Fitting a nanobody to a bacterial cupin domain protein

A glutamate lies partway along one strand of the target, a bacterial cupin domain protein, offering a negative charge on a surface that also carries basic and hydrophobic side chains. The binder is a nanobody with three variable loops, CDR1 to CDR3. Every structure and effect on binding described here is a computer prediction, not a measurement.

The target sequence is: MGAAATRPYLVRHLRDAAVVACPCGVSHRIFTRADTPVANLHVTEITDSRKHFHRKSSEYYYILEGSGHMELGDDVIPVEPGTAVIIPPGTAHRAYGNLKALIVVIPAAEHGDEYFADAGQGPAQTR

The starting nanobody is: QVQLQESGGGLVQAGGSLRLSCAASGNILSLHTNGWYRQAPGKEREFVAAINRIGDTAYADSVKGRFTISRDNAKNTVYLQMNSLKPEDTAVYYCASGLRSYWGQGTQVTVSS

Predicted complex (target, then binder):
């Protein structure tokens, strides 16, 4: 046994993040509910995503690279590196283009807390 | 200067197999998440497979069960084993490292029906 058994913090480099294929492209899941209920922290490469909303969590997007658009409710805005967006529960949203985004989900995403805006009932797969 | 070079593409009949290789000129592949992407004529480049530094993998749904990504750190090389190939797999395949920070020039894969 090497270092101390527990510490009051977690450190994970993006290169070691779990990789998840999603309809939007690929997500690098740095911290998830498995680590803490406080928040998810992801870096996601986005070409397109299906418009959706959450009932419980807010999302923060920070655009790291590329360019594209976000649908936010009925609005469409262009996004570029440095653009930040806060999306409360209930607001349908979609990102598309050629984007790399930091995404924080608060509180950490619960399984099934994703609903498609153009579908009937029932939750979508987790992002 | 870091360069990625793909090889192993070619023409193959449907149902066949190919193994793509991605060699780096530097020790970059062991330090980053590595991936394969592909682009068919008239389509956007799409994600195929990724492997992170600790060996976790992810695959696009269209290739799960048929394609396997792997890495040999001693050879500084990432592989894509492609089995049960379909005409729909025809594309230029690109190797990427560092969340698409470094790209190869691509290798053509053509699957005849």
């Amino acid at each position: 046994m090497g270092a101390a058994a527990t510490r009051p913090y977690l450190v994970r480099h993006l290169r070691d993040a779990a990789v998840v294929a999603c309809p939007c492209g690929v997500s690098h899941r740095i911290f998830t509910r498995a680590d803490t209920p406080v928040a998810n922290l992801h870096v996601t490469e986005i070409t397109d995503s299906r418009k959706h909303f959450h009932r419980k969590s807010s999302e923060y997007y920070y655009i790291l690279e590329g360019s594209g658009h976000m649908e936010l409710g009925d609005d469409v805005i262009p996004v570029e590196p440095g653009t930040a967006v806060i999306i409360p529960p209930g607001t349908a949203h979609r990102a598309y283009g050629n984007l790399k985004a930091l995404i924080v989900v608060i509180p950490a995403a619960e399984h099934g807390d994703e609903y498609f805006a153009d579908a009937g009932q029932g939750p979508a797969q987790t992002r | 200067q870091v360069q990625l070079q793909e090889s192993g593409g070619g023409l193959v009949q449907a149902g066949g197999s190919l193994r793509l290789s991605c060699a780096a000129s530097g020790n970059i592949l062991s330090l980053h998440t590595n991936g394969w992407y592909r682009q068919a004529p008239g389509k956007e480049r799409e994600f195929v497979a990724a492997i992170n530094r600790i060996g976790d993998t992810a695959y696009a749904d269209s290739v799960k069960g048929r394609f396997t990504i792997s890495r040999d750190n001693a050879k500084n090389t990432v592989y894509l084993q492609m089995n049960s190939l379909k005409p729909e797999d025809t594309a230029v395949y690109y190797c990427a490292s560092g969340l698409r920070s470094y790209w190869g020039q691509g290798t053509q894969v053509t699957v005849s029906s």

Positions are numbered sequentially along each chain, not by an antibody scheme. Each variant is made from the best design so far and compared with it.

The first variant makes two changes in CDR2, A to F at position 58 and Y to S at position 59. The starting design has no reliable placement on the target, so neither old residue has known contacts. Predicted binding goes down. The variant also lacks a reliable placement, leaving no contacts to explain the decline, and both changes are dropped.

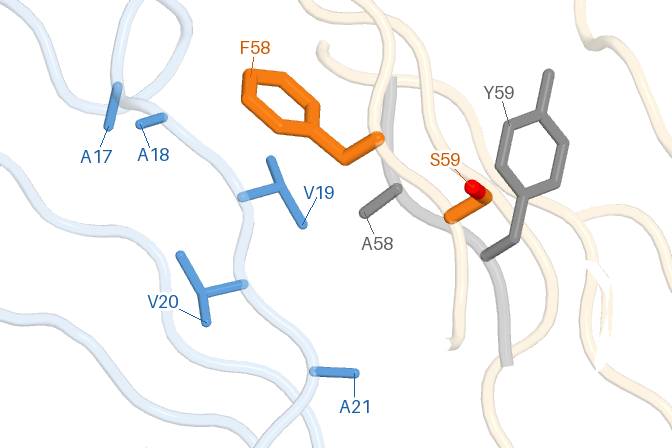
A to F at 58 and Y to S at 59 near target A17 to A21, with old side chains gray, new ones orange and target residues blue. Dashes in these pictures mark polar contacts in a single prediction; only those that persist from model to model count as bonds in the text.

Two changes in CDR3 follow, L to V at position 99 and R to S at position 100, again with no known contacts beforehand. Predicted recognition of the target is far better, and both are kept. Binder V99 rests against target L14, H28 and E45 and makes a backbone hydrogen bond to target K100, while binder S100 hydrogen-bonds to E45. Smaller side chains may let the loop settle against these strands, though neither change can be credited alone.

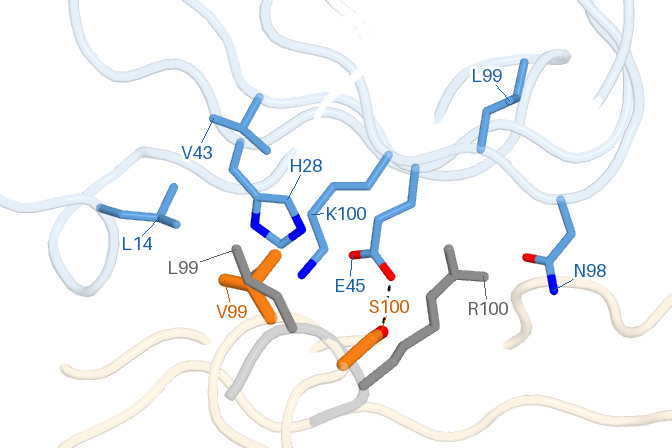
L to V at 99 and R to S at 100, with target L14, H28, E45 and K100.

The next change is N to S at position 52 in CDR2, where the asparagine hydrogen-bonds to the backbone of target A17 and leans on V19. The binder is expected to bind far less tightly and has no dependable pose. Serine is probably too short to do both jobs, and N52 stays.

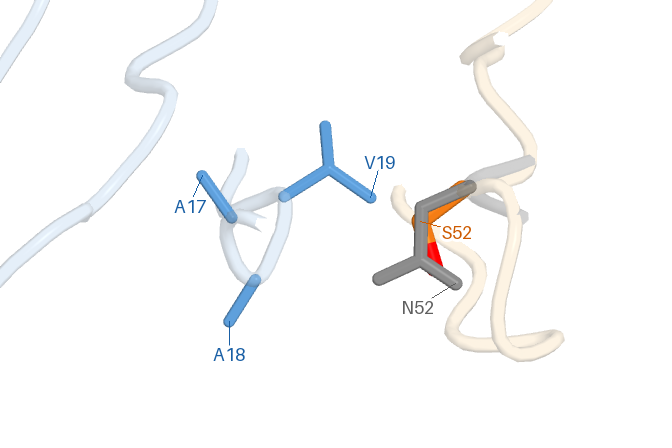
N to S at 52, with target A17, A18 and V19.

In CDR1, L to K at position 31 replaces a leucine that only grazes target R15. The predicted result is essentially no change in binding. Lysine grazes R15 too, apparently adding nothing, and is not adopted.

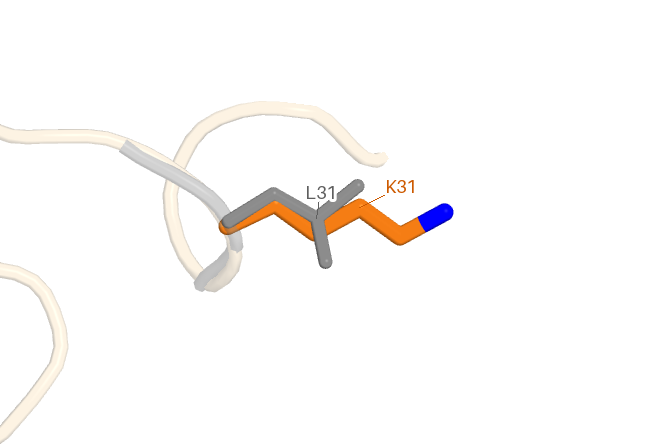
L to K at 31, with no target residue near enough to draw.

R to D at position 53 alters a CDR2 arginine that forms a salt bridge with target D16. Modelled binding appears greatly diminished, and no convincing pose remains. An attracting pair of charges presumably becomes a repelling one, so the arginine is retained.

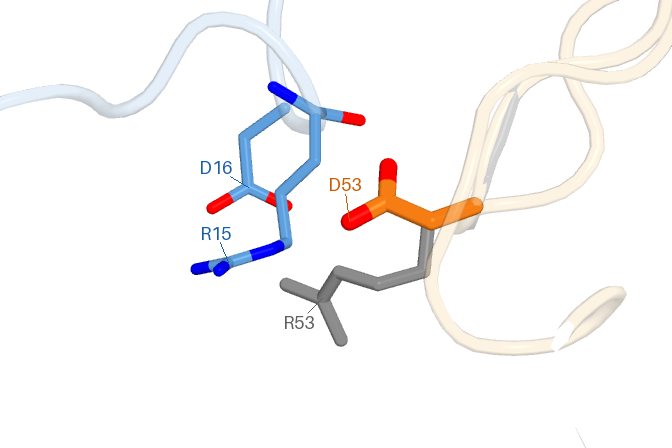
R to D at 53, overlaid on the earlier design's pose, with target R15 and D16.

H to E at position 32 replaces a CDR1 histidine that just brushes target R15. According to the prediction, this makes the binder better at holding the target. Glutamate forms a salt bridge with R15, likely supplying the negative charge that histidine lacks. E32 joins the best design so far.

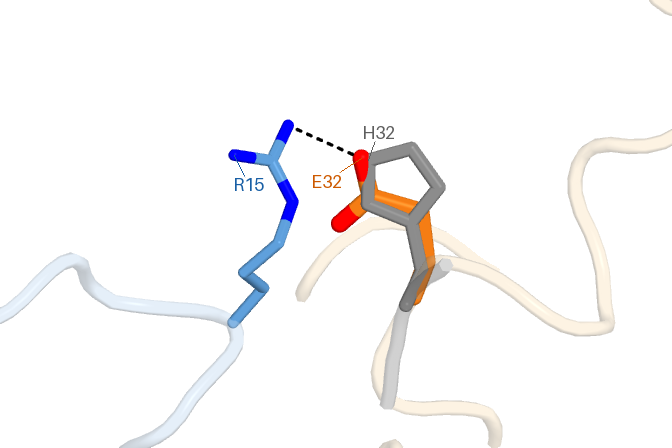
H to E at 32, with target R15.

S to E at position 100 exchanges the serine that hydrogen-bonds to target E45. Predicted binding goes down sharply. The new glutamate presses against E45, placing two negative charges together, and framework residue Y37 of the binder loses its packing there. Repulsion and crowding probably both contribute, and the change is discarded.

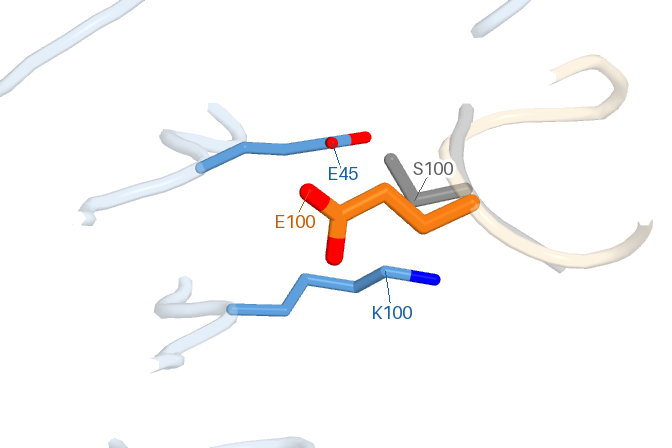
S to E at 100, with target E45 and K100.

S to Y at position 100 puts an aromatic ring in place of the same hydrogen-bonding serine. Predicted recognition is much poorer. Tyrosine lies against target E45 without the hydrogen bond. Binder T33 gains contact with target H28, but the E32 salt bridge and the Y37 packing are lost, suggesting that the ring's bulk shifts the whole binder. Serine stays.

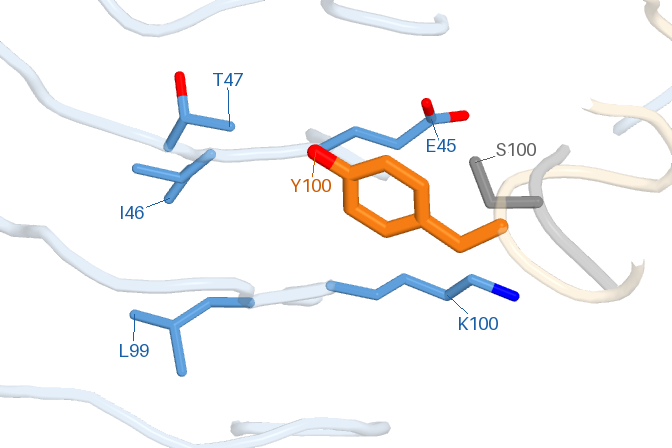
S to Y at 100, with target E45, T47 and K100.

R to D at position 53 is now tried with E32 present, the arginine still pairing with target D16. The binder is expected to bind far less tightly, again without a reliable pose. The neighbouring salt bridge evidently cannot offset this charge reversal, and R53 remains.

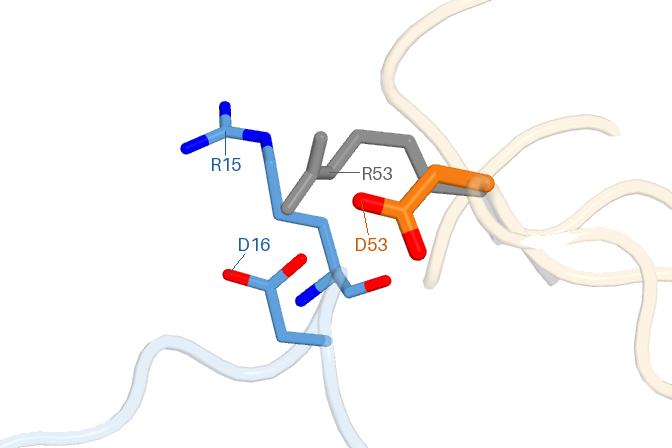
R to D at 53, overlaid on the earlier design's pose, with target R15 and D16.

L to K at position 31 also returns, with the leucine now making a backbone hydrogen bond to target R15. The predicted result is an improvement in binding, and K31 is carried forward. Lysine makes the same backbone bond, so the contacts do not explain the gain. Since this change was neutral before E32 arrived, its value seems to depend on its neighbour.

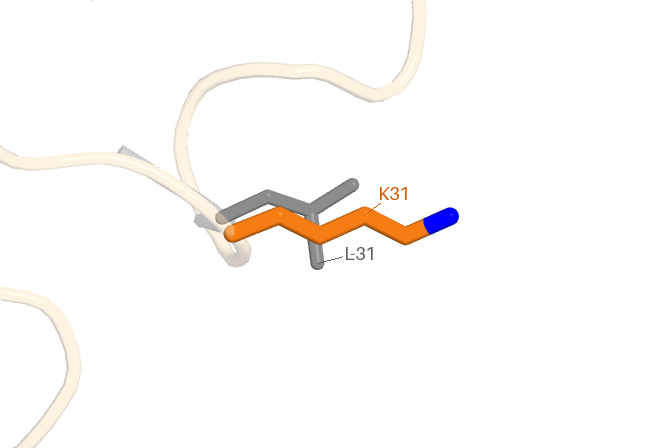
L to K at 31, with no target residue near enough to draw.

V to I at position 99 lengthens a valine that nestles against target L14 and H28 and bonds through its backbone to target K100. Modelled binding appears diminished. Isoleucine keeps these contacts and adds one with E45, but binder K31 loses its bond to R15. The extra carbon may nudge the binder out of position, so valine is kept.

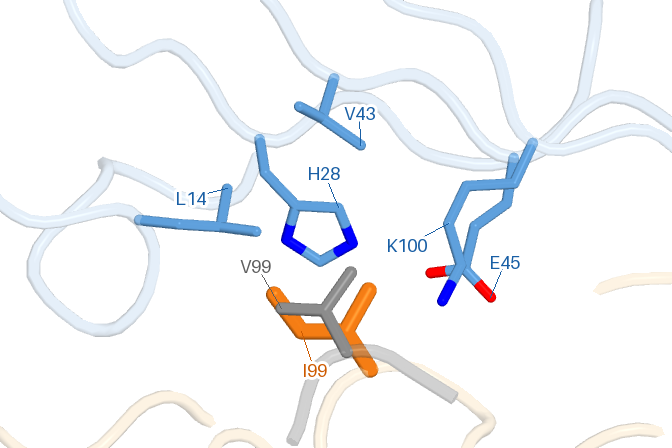
V to I at 99, with target L14, H28, V43, E45 and K100.

S to Q at position 100 substitutes an amide for the hydroxyl that bonds to target E45. The prediction makes this binder worse at holding the target, and the change is set aside. Glutamine preserves the hydrogen bond, and both it and binder V99 pack against E45. Keeping the bond may explain why the loss is milder than with glutamate or tyrosine, but the site still seems to prefer a small side chain.

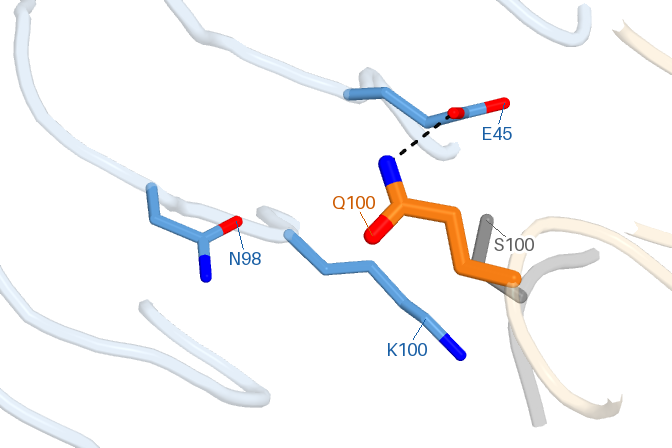
S to Q at 100, with target E45, N98 and K100.

E to I at position 32 replaces the glutamate paired with target R15. Predicted binding goes down steeply, and no trustworthy pose is found. A hydrocarbon side chain cannot form the salt bridge, which likely accounts for the loss. E32 stays.

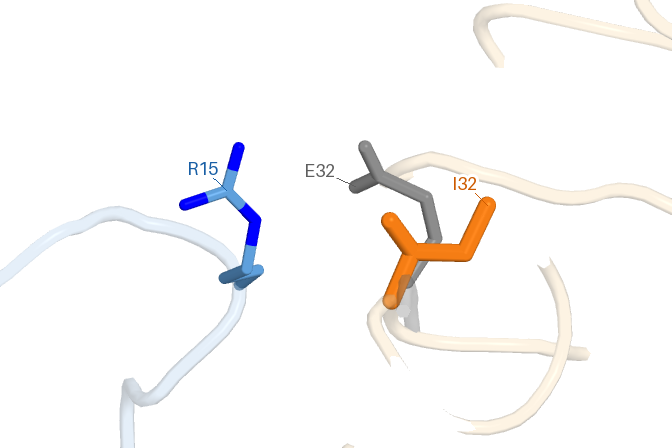
E to I at 32, with target R15.

The next variant combines E to W at position 32 with V to H at position 99, altering both the partner of target R15 and the valine against target L14 and H28. Predicted recognition is far poorer, with no reliable placement, and neither change is kept. The lost charge and the bulky rings are plausible causes that this variant cannot separate.

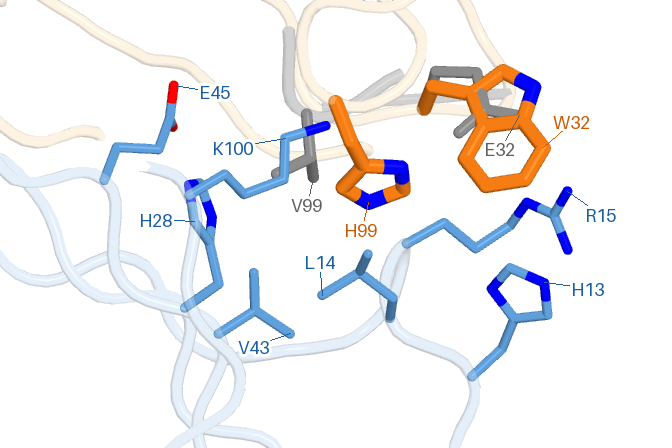
E to W at 32 and V to H at 99, overlaid on the earlier design's pose, with target L14, R15, H28 and E45.

A to S at position 50 adds a hydroxyl to a CDR2 alanine lying at the edge of target V19. The binder is expected to bind less tightly. Serine skims V19 and H28, and binder V99 gains contact with E45, but binder N52 loses its packing on V19. A polar group may sit poorly beside this valine, and alanine remains.

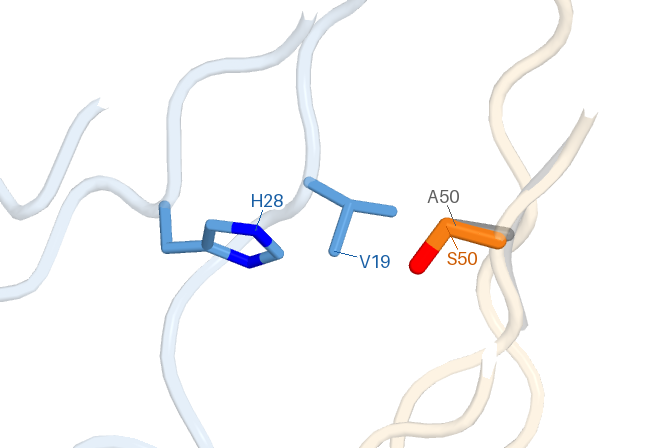
A to S at 50, with target V19 and H28.

Y to D at position 59 replaces a CDR2 tyrosine that has only glancing contact with target A21. The predicted result is about the same binding. Aspartate makes equally slight contact, probably too little for its charge to matter, and is not adopted.

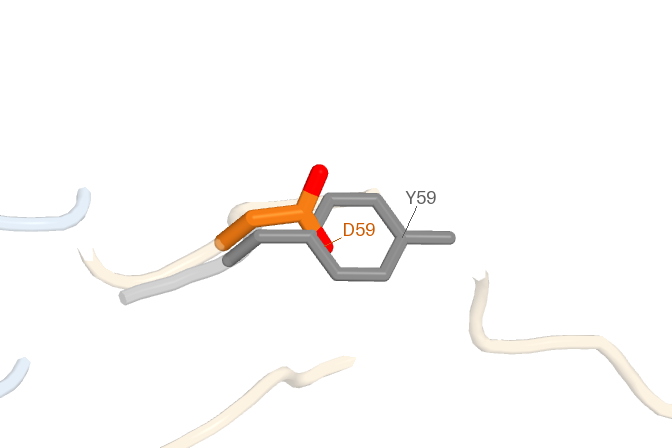
Y to D at 59, with no target residue near enough to draw.

Y to I at position 59 gives that lightly touching tyrosine a branched hydrophobic substitute. Modelled binding appears essentially unaffected, so tyrosine stays. Isoleucine also just skirts target A21, suggesting that this side chain contributes little to the interface.

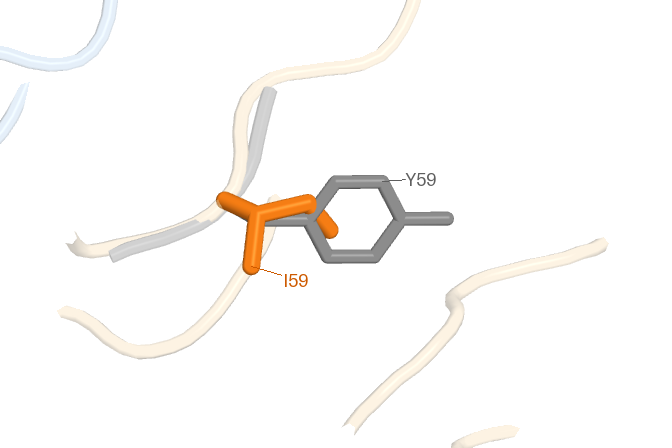
Y to I at 59, with no target residue near enough to draw.

The best design overall carries K31, E32, V99 and S100. It is predicted to bind far better than the starting nanobody, with moderate confidence in the modelled interface.

Its sequence is: QVQLQESGGGLVQAGGSLRLSCAASGNILSKETNGWYRQAPGKEREFVAAINRIGDTAYADSVKGRFTISRDNAKNTVYLQMNSLKPEDTAVYYCASGVSSYWGQGTQVTVSS

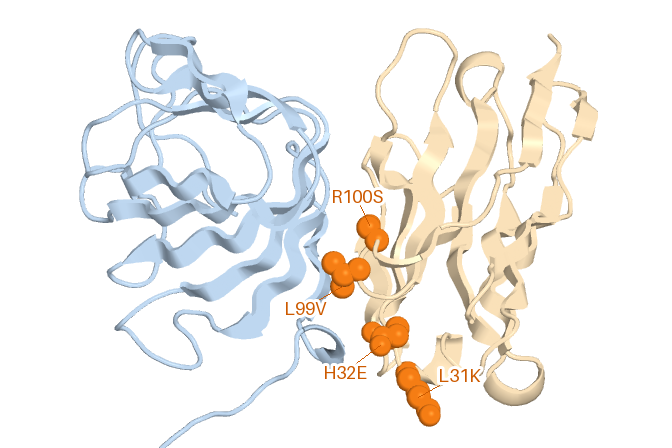
The final complex, with the target pale blue, the binder pale orange and the side chains that differ from the start as orange spheres.

For this target, the predictions favor complementary charges at R15 and D16, supplied by glutamate at binder position 32 and arginine at 53. They favor a compact CDR3, with valine at 99 against target L14 and H28 and a small hydrogen-bond donor, serine, at 100 facing E45. Along target A17 to V19 they favor asparagine at binder position 52 and alanine at 50. Lysine at 31 helps only alongside E32, while position 59 accepts tyrosine, aspartate or isoleucine.

Other binder residues complete the modelled interface: A58 against target V19 to A21, and the untested framework residues Y37 on target E45, E44 on T47, and F47 on G25 and V26. The predictions argue against placing acids opposite target D16 or E45, removing the charge at binder position 32, shortening N52, or enlarging the side chains at 99 and 100, even when doing so adds contacts.